A leucine close to the end of a helix is the hub of this site. A nonpolar side chain in mostly polar surroundings, it is touched by four residues of the starting binder, and just beyond it the helix gives way to a loop rich in glycine and asparagine. The target is a TFIIB cyclin-like domain protein from a Nitrosopumilales archaeon, and the binder is a nanobody. All structures and binding effects here are computed, not measured, and would need experiments to confirm them.

Target sequence: MVIELDIRIPTVDPIKCIARIANQINLNQKIKQKAIKIMNAAIKSALSAGKSPMGLAASTLYLSCLINGCNNMGQTVFAQTAGVTEVTIRNICKNLRNHLDLS

Starting nanobody, the first template: QVQLVESGGGLVQAGGSLRLSCAASGSISNADRIGWYRQAPGKQRELVAAIIIFFDTVYADSVKGRFTISRDNAKNTVYLQMNSLKPGDTAVYYCNLFQEPGGQVYNYWGQGTQVTVSS

This is the structural model for those sequences.
Amino acid sequence: MVIELDIRIPTVDPIKCIARIANQINLNQKIKQKAIKIMNAAIKSALSAGKSPMGLAASTLYLSCLINGCNNMGQTVFAQTAGVTEVTIRNICKNLRNHLDLS
Amino acid sequence: QVQLVESGGGLVQAGGSLRLSCAASGSISNADRIGWYRQAPGKQRELVAAIIIFFDTVYADSVKGRFTISRDNAKNTVYLQMNSLKPGDTAVYYCNLFQEPGGQVYNYWGQGTQVTVSS
């Protein structure tokens, strides 16, 4: 018997998670693109290890919104959409900001 | 409700400096973002400089190296030091506080202060 269900779980791509969340709450392409840029930098710097793909995606989108001047999207919307806690988002954001240049 | 009051605007020659202040009537220490937008006549309001969560700063490309944002949490005040001013910096400058206390988004704006840079 071939067990193939686990392959689908490990293929959860954090970039696809960004697209899923952004589409669900209708974020524009500029915000999505900046979030992807932050995510790629985090992966390159090994900051993604041990963090949920949805938590990372929510956090990069939240940071992208702040950087791009969004005035109506807070941590709660991203946490609820991604199925994570606001604490998770804040902890990931703190880790990313301490180790990455997000400008 | 938080009130934001800007001060420090005015007329200045190109190459000069101004320092803007924004006094908040409430705490700014837990702000998701606090900073400055500007709007020139006929243009869209744009983010100029902000302090975002965990005290990181962001700047518009057009002001990097010339403008410095800072804050004093004890005074609930944010500052924008504007150096090497150019006529293209002429705009109304607005203080903005974005925060989510208790899970609700609040977005506060000041009434703005005019900055005019003459050639």
């Amino acid at each position: 018997m071939v067990i193939e269900l686990d392959i689908r779980i490990p293929t959860v791509d954090p970039i696809k998670c960004i697209a899923r969340i952004a589409n669900q709450i209708n974020l524009n392409q500029k915000i999505k693109q900046k979030a992807i840029k932050i995510m790629n930098a985090a992966i390159k710097s090994a900051l993604s290890a041990g963090k949920s793909p949805m938590g990372l995606a929510a956090s990069t989108l939240y940071l992208s919104c702040l950087i791009n001047g969004c005035n109506n999207m807070g941590q709660t919307v991203f946490a609820q959409t991604a199925g994570v806690t606001e604490v998770t988002i804040r902890n990931i954001c703190k880790n990313l900001r301490n180790h990455l240049d997000l400008s | 409700q938080v009130q934001l009051v800007e001060s420090g605007g005015g007329l200045v020659q190109a190459g000069g400096s101004l320092r803007l202040s924004c006094a908040a009537s409430g705490s700014i220490s837990n702000a998701d973002r606090i900073g400055w937008y500007r709007q020139a006549p006929g243009k869209q309001r744009e983010l100029v400089a902000a302090i975002i969560i965990f005290f990181d700063t962001v700047y518009a490309d057009s002001v990097k190296g010339r403008f410095t944002i800072s804050r004093d949490n004890a005074k609930n005040t944010v500052y924008l030091q504007m150096n090497s001013l150019k006529p293209g910096d002429t705009a109304v400058y607005y203080c903005n506080l974005f925060q989510e206390p208790g899970g609700q988004v609040y977005n506060y704006w000041g009434q703005g202060t005019q900055v005019t840079v003459s050639s």

Residues are numbered sequentially along each chain as shown. The hub is the target's Leu66, and the loop runs from Gly69 to Gly74. On the starting binder, CDR1 supplies Asp32, which hydrogen-bonds to the target's Tyr62, and Arg33, which hydrogen-bonds to Asn71 and to the backbone of Leu66 and Cys70. CDR2 brings Ile52 and Ile53 to Leu66, Phe54 to Arg90, Cys93 and Lys94, and Asp56 to Arg97. CDR3 places Phe98 over Leu66, Asn71 and Met73, and Glu100 against Gly74, Gln75 and Thr76.

The first variant is Ile52Val + Gly103Ser + Asn107Asp, one edit in CDR2 and two in CDR3. Predicted binding is sharply reduced, and the template stays. The model cannot settle this variant on the site, so there are no new contacts to read. In the template Ile52 rests on Leu66, Asn107 lies against Asn71, and Gly103 only grazes Thr76. Ile52Val is a small trim of a nonpolar side chain, so the CDR3 edits may matter more, but nothing here separates them.

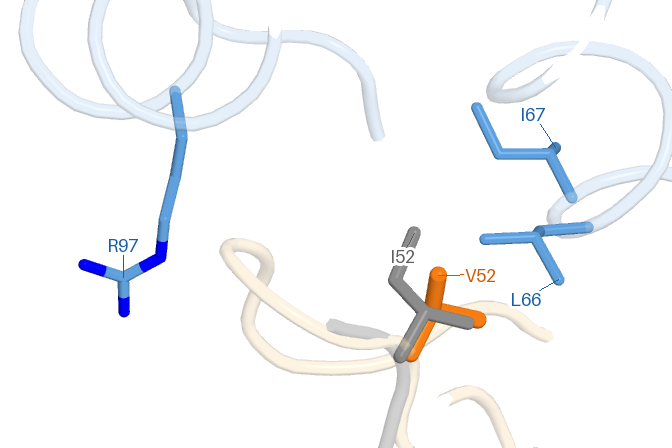
Close-up of Ile52Val, with the old side chain in gray, the new one in orange and the target's Leu66, Ile67 and Arg97 in blue. Dashes in these pictures mark polar contacts in a single prediction; the text goes by what most predictions agree on, which may be fewer bonds.

Next comes Asp32Trp + Glu100Ala, in CDR1 and CDR3. Predicted binding is again much reduced, with no dependable placement, and the template is kept. Asp32 gives up its hydrogen bond to Tyr62. Glu100 gives up its hydrogen bonds to the side chain of Thr76 and to the backbone of Gln75 and Thr76. A likely factor is that both edits remove an acid that was making polar contacts. Glu100 also sits near the target's Glu86, a like charge, yet removing it brings no visible relief in this pair.

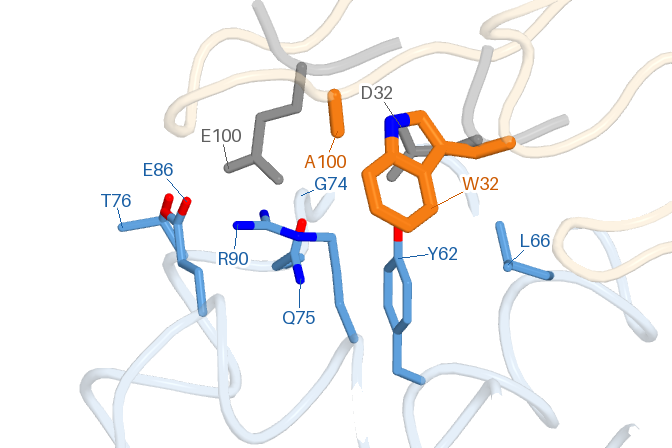
Close-up of Glu100Ala and Asp32Trp, with the target's Tyr62, Leu66, Gly74, Gln75, Thr76, Glu86 and Arg90.

The variant Asp56Arg + Phe98Ser changes the end of CDR2 and the start of CDR3. It fares far worse in predicted binding, and the template does not change. Asp56 lies against Arg97 in the template, while Phe98 covers Leu66, Asn71 and Met73. Arginine would bring a like charge to Arg97 and serine is much smaller than phenylalanine, so either edit could plausibly do harm. The model gives no reliable new interface to decide between them.

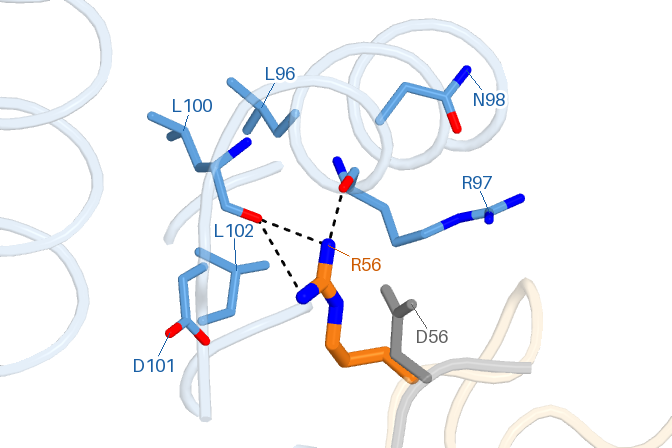
Close-up of Asp56Arg, with the target's Leu96, Arg97, Asn98, Leu100, Asp101 and Leu102.

Arg33Tyr + Glu100Ser is the following variant. Predicted binding is strongly reduced, and the template stands. Arg33 is the residue that reaches the backbone of Leu66 and Cys70, packs on Gly69 and hydrogen-bonds to Asn71; Glu100 holds Gln75 and Thr76. Both charged side chains become neutral, which probably weakens this polar stretch of the site, though the binder is not placed well enough to show how.

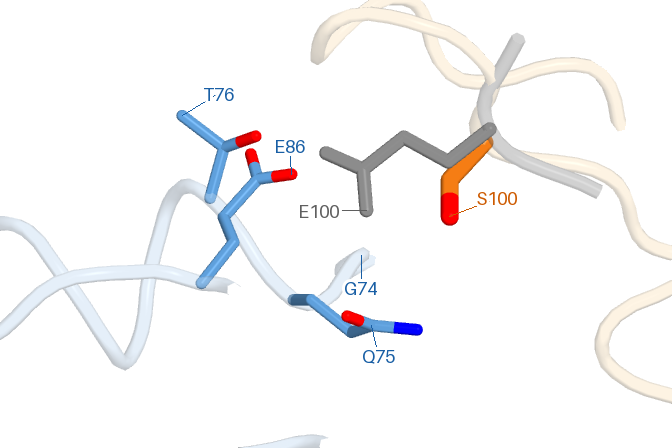
Close-up of Glu100Ser, with the target's Gly74, Gln75, Thr76 and Glu86.

In Arg33Trp + Asp56Ser + Gly103Asn, each of the three CDRs takes one edit. The outcome is a large drop in predicted binding, so the template carries on. Tryptophan is big and aromatic but lacks arginine's charge, and it probably cannot replace the several hydrogen bonds Arg33 makes around the loop. Asp56 also leaves Arg97, and Gly103 had little contact to lose. The three effects cannot be told apart.

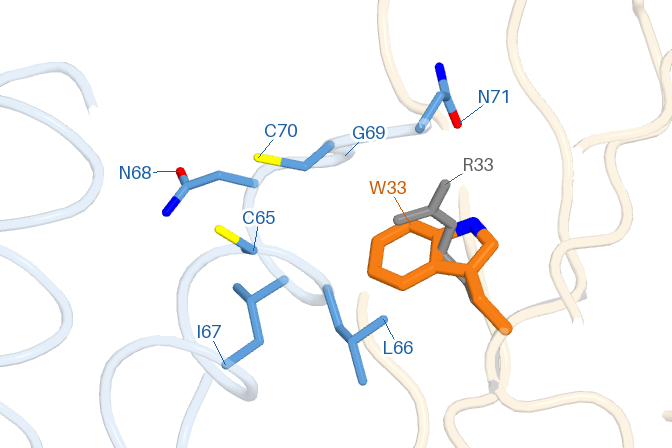
Close-up of Arg33Trp, the variant laid onto the earlier design's pose, with the target's Cys65, Leu66, Ile67, Asn68, Gly69, Cys70 and Asn71.

Now Arg33Pro + Phe98Met. Predicted binding is reduced, though less severely than in the variants so far, and the template remains. This time the binder is placed, but it shifts. Pro33 touches only Leu66, and the hydrogen bonds of Arg33 are gone. Met98 keeps Asn71 and Met73, gains Gly74 and loses Leu66. Leu47 and Ala50 move onto Leu66, while Phe54 leaves Arg90 and Cys93. The new nonpolar contacts apparently do not repay the polar ones lost.

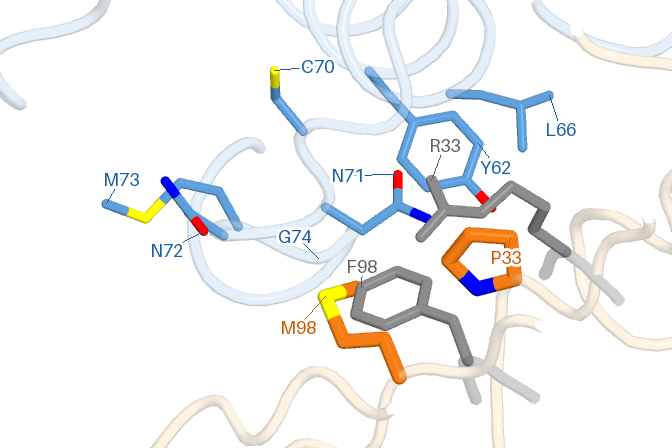
Close-up of Phe98Met and Arg33Pro, with the target's Tyr62, Leu66, Cys70, Asn71, Asn72, Met73 and Gly74.

A single edit follows, Glu100Tyr in CDR3. Predicted binding falls sharply, and the template is unchanged. With no companion edit, the loss belongs to this position. Glu100 packs on Gly74 and Thr76 and hydrogen-bonds to Thr76 and the backbone beside it. Tyrosine is bulkier and uncharged, and presumably does not fit this small polar patch in the same way. The model finds no dependable alternative.

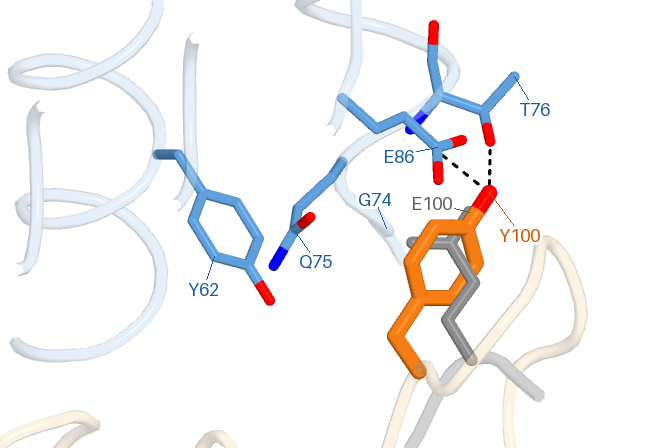
Close-up of Glu100Tyr, with the target's Tyr62, Gly74, Gln75, Thr76 and Glu86.

Arg33Lys + Phe98Tyr + Glu100Tyr is next. Predicted binding is far lower than the template's, and the template stays put. Glu100Tyr is damaging by itself, so it may account for much of this result. Lysine keeps the positive charge of Arg33, and tyrosine keeps the aromatic ring of Phe98, but neither milder edit can be judged in this company, and no trustworthy contacts are available.

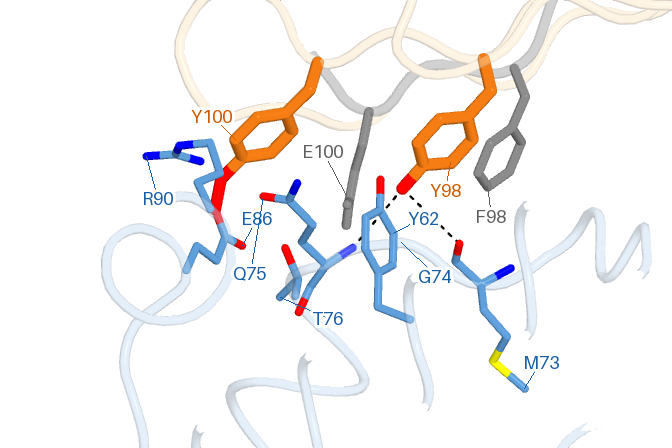
Close-up of Glu100Tyr and Phe98Tyr, with the target's Tyr62, Met73, Gly74, Gln75, Thr76, Glu86 and Arg90.

The variant Arg33Ser + Phe54Gln + Asn107Val alters all three CDRs. Predicted binding is heavily reduced, and the template is retained. Phe54 lies across Arg90, Cys93 and Lys94, Arg33 holds the loop, and Asn107 packs on Asn71. Serine is too short to match arginine's reach, which probably contributes. Glutamine also removes an aromatic ring, and valine a polar group, so the blame stays shared.

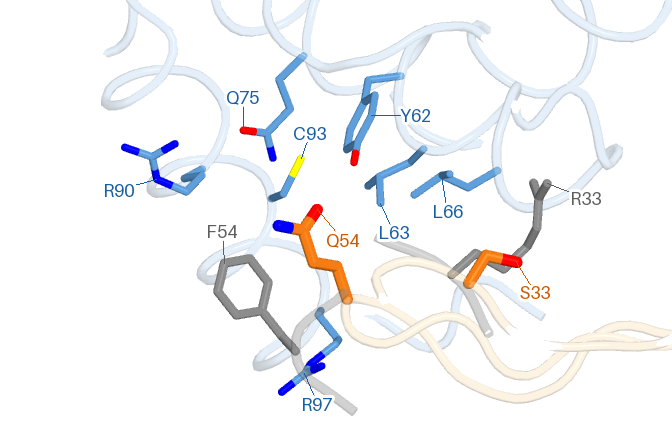
Close-up of Phe54Gln and Arg33Ser, with the target's Tyr62, Leu63, Leu66, Gln75, Arg90, Cys93 and Arg97.

Phe54Leu + Gly103Tyr pairs a CDR2 edit with one in CDR3. Predicted binding is much worse, and the template holds. Leucine is nonpolar like phenylalanine but has no aromatic ring to lay against Arg90 and Lys94, which may be part of the cost. Tyrosine adds bulk where Gly103 merely brushes Thr76. Without a settled placement, the share of each edit is unknown.

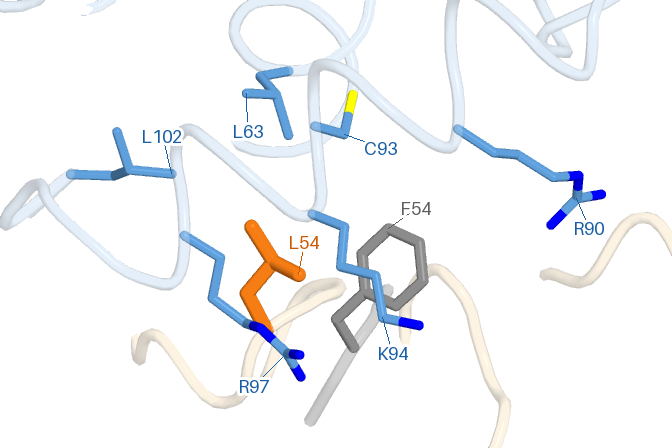
Close-up of Phe54Leu, with the target's Leu63, Arg90, Cys93, Lys94, Arg97 and Leu102.

Ile53Tyr + Phe55Tyr + Phe98Tyr introduces three tyrosines. Predicted binding is improved, and this variant becomes the new template. Phe55 had no steady contact with the target; Tyr55 hydrogen-bonds to Lys34 and packs on Ile67 and Leu102. Tyr53 leaves Tyr62 and Leu66, and its backbone now hydrogen-bonds to Arg97. Tyr98 keeps Leu66 and Asn71 but drops Met73. Around them, Asp32 trades its Tyr62 hydrogen bond for a salt bridge with Arg90, and Glu100 trades Thr76 for Tyr62. The clearest gain is at position 55, where tyrosine can offer both a ring and a polar group, but the three edits are not tested apart.

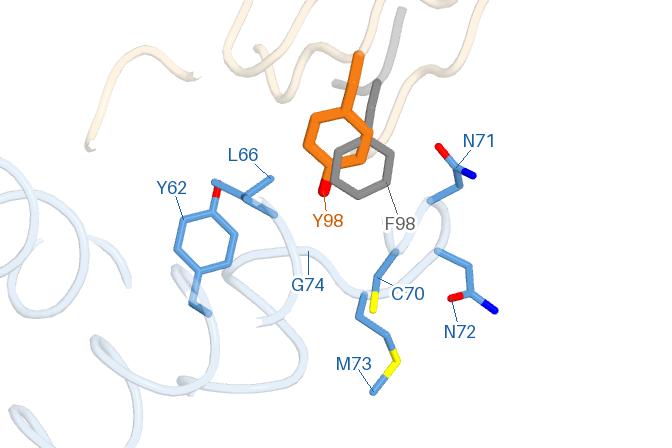
Close-up of Phe98Tyr, with the target's Tyr62, Leu66, Cys70, Asn71, Asn72, Met73 and Gly74.

On this template, Tyr98Trp is tried alone. Predicted binding is improved again, and tryptophan is carried forward. Tyr98 touched Leu66 and Asn71; Trp98 packs on Asn71, Asn72 and Met73. Leu66 is not abandoned, since Asp32 and Arg33 now pack on it, and Asp32 regains its hydrogen bond to Tyr62. The larger aromatic surface likely suits this stretch of loop.

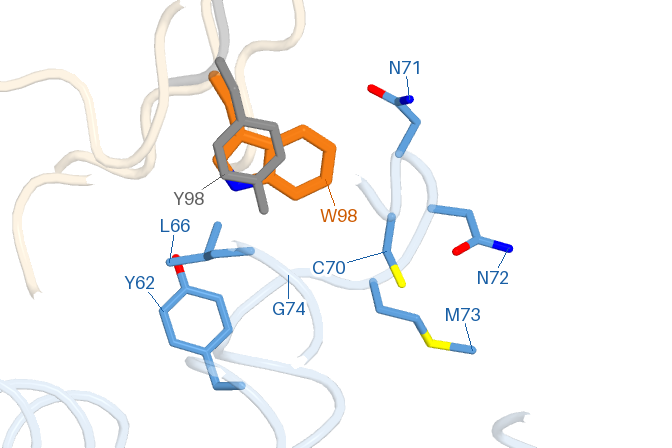
Close-up of Tyr98Trp, with the target's Tyr62, Leu66, Cys70, Asn71, Asn72, Met73 and Gly74.

The next variant is Arg33Glu + Phe54Trp. Predicted binding is drastically reduced, and the template stays. Glutamate reverses the charge of Arg33, the residue that hydrogen-bonds to Asn71 and the backbone of Leu66 and Cys70, and this is a probable source of trouble. Tryptophan keeps an aromatic ring at position 54, where phenylalanine meets Tyr62, Arg90, Cys93 and Lys94, but its extra size may not be accommodated. No confident interface remains to sort this out.

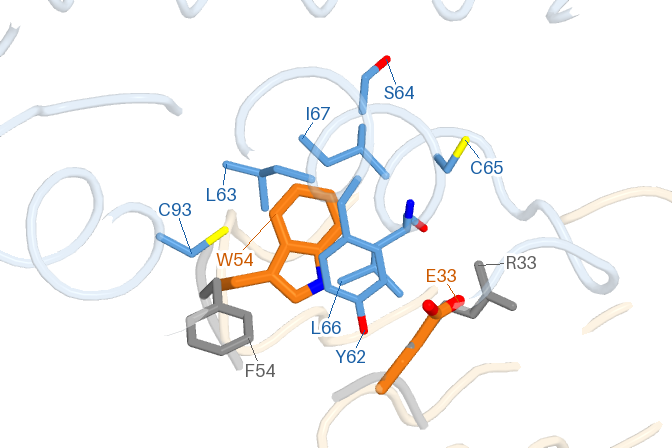
Close-up of Phe54Trp and Arg33Glu, the variant laid onto the earlier design's pose, with the target's Tyr62, Leu63, Ser64, Cys65, Leu66, Ile67 and Cys93.

Ile52Val + Asp56Gly makes two CDR2 side chains smaller. Predicted binding is improved, and both edits enter the template. The contacts do not explain why: Val52 keeps Leu66 but loses Ile67, Gly56 touches nothing steadily where Asp56 had only skimmed Ser103, and Phe54 lets go of Tyr62. What the pair does show is that valine at 52 can be tolerated, and that an acid at 56 is not essential in this template.

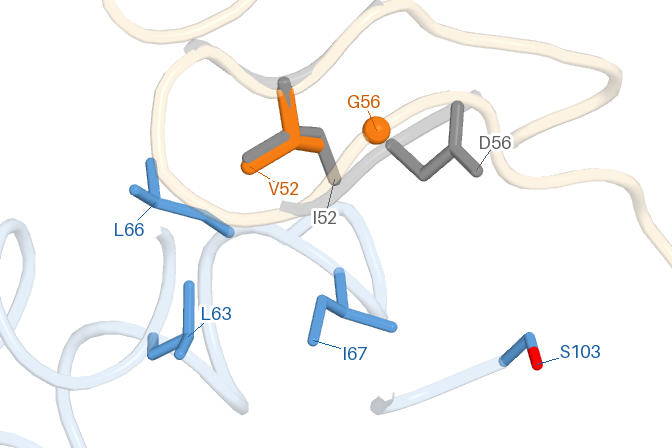
Close-up of Ile52Val and Asp56Gly, with the target's Leu63, Leu66, Ile67 and Ser103.

Arg33Asn + Tyr55Val + Glu100Gln touches all three CDRs. Predicted binding is greatly reduced, and the template is kept. Here the new contacts are readable. Asn33 barely meets Leu66 and Asn71. Val55 still packs on Ile67 and Leu102 but loses the hydrogen bonds to Lys34 and to the backbone of Leu102. Gln100 stays on Gly74 and Gln75 but loses Tyr62. The combined loss of polar contacts is a reasonable explanation, with no way to rank the three edits.

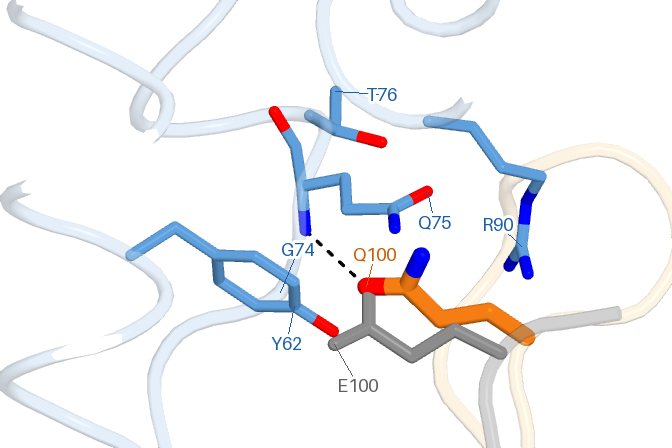
Close-up of Glu100Gln, with the target's Tyr62, Gly74, Gln75, Thr76 and Arg90.

Trp98Asn, a single CDR3 edit, comes next. Predicted binding is reduced, and tryptophan stays in the template. Trp98 covers Asn71, Asn72 and Met73; Asn98 has only faint contact with Leu66 and Asn71. Glu100 picks up a hydrogen bond to Gln75, and Asn107 shifts its own from the side chain of Asn71 to the backbone. Those exchanges seemingly do not make up for the lost aromatic surface.

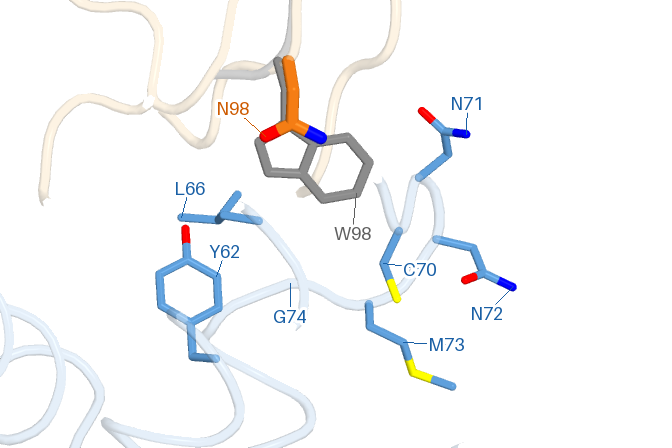
Close-up of Trp98Asn, with the target's Tyr62, Leu66, Cys70, Asn71, Asn72, Met73 and Gly74.

Asp32Val is another single edit, in CDR1. Predicted binding is reduced, and the template keeps its aspartate. Asp32 hydrogen-bonds to Tyr62 and forms a salt bridge with Arg90; Val32 packs on Leu66 instead. Arg33 gains a hydrogen bond to Asn71, and Phe54 reaches Tyr62 and Leu63, but the backbone hydrogen bond from Glu100 to Gln75 disappears. Losing the negative charge opposite Arg90 is the likeliest cost.

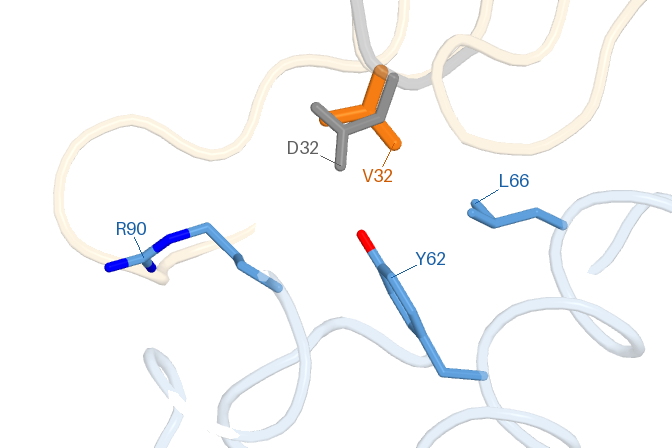
Close-up of Asp32Val, with the target's Tyr62, Leu66 and Arg90.

The best design overall is therefore the template formed by Ile52Val + Asp56Gly. It differs from the starting nanobody by Ile52Val, Ile53Tyr, Phe55Tyr, Asp56Gly and Phe98Trp, and its predicted binding is far better than the start's.

Final design: QVQLVESGGGLVQAGGSLRLSCAASGSISNADRIGWYRQAPGKQRELVAAIVYFYGTVYADSVKGRFTISRDNAKNTVYLQMNSLKPGDTAVYYCNLWQEPGGQVYNYWGQGTQVTVSS

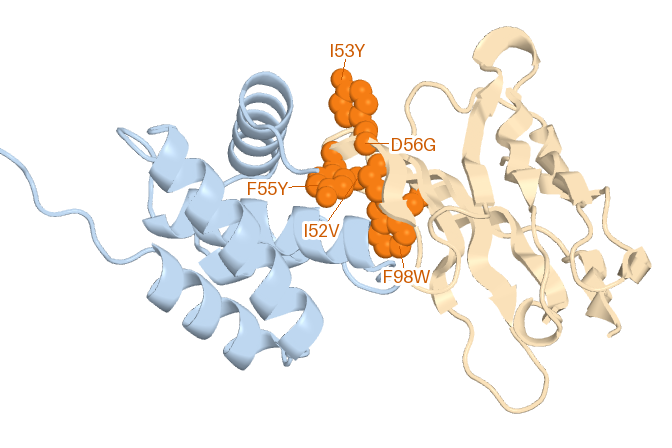
The whole final complex, with the target in pale blue, the binder in pale orange and the side chains that differ from the start as orange spheres.

What this target wants, as far as the predictions go, is a polar frame around an aromatic and nonpolar middle. At position 32 they favor an acid, facing Tyr62 and Arg90; valine alone costs predicted binding. At 33 they favor arginine, which serves Leu66, Cys70 and Asn71. Seven replacements there all do worse, though always alongside other edits. At 100 they favor glutamate, against Tyr62 and Gln75. Tyrosine alone is strongly unfavorable, and alanine, serine and glutamine fail in company.

Position 98 calls for a broad aromatic side chain over Asn71, Asn72 and Met73: tryptophan beats tyrosine and asparagine in direct comparisons. Position 55 appears to suit tyrosine, which combines packing on Ile67 and Leu102 with hydrogen bonds to Lys34 and the backbone of Leu102. At 54, phenylalanine is best left alone, since glutamine, leucine and tryptophan all appear in failed combinations. A small nonpolar residue at 52 is enough to hold Leu66, and tyrosine at 53 and glycine at 56 are acceptable, although their separate effects are unknown.

The things to avoid are losing the charges at 32, 33 and 100, shrinking the aromatic side chain at 98, and, more tentatively, placing a positive charge at 56 near Arg97. Edits at 103 and 107 appear only in combinations that fail, so keeping glycine and asparagine there is the cautious choice, not a proven need.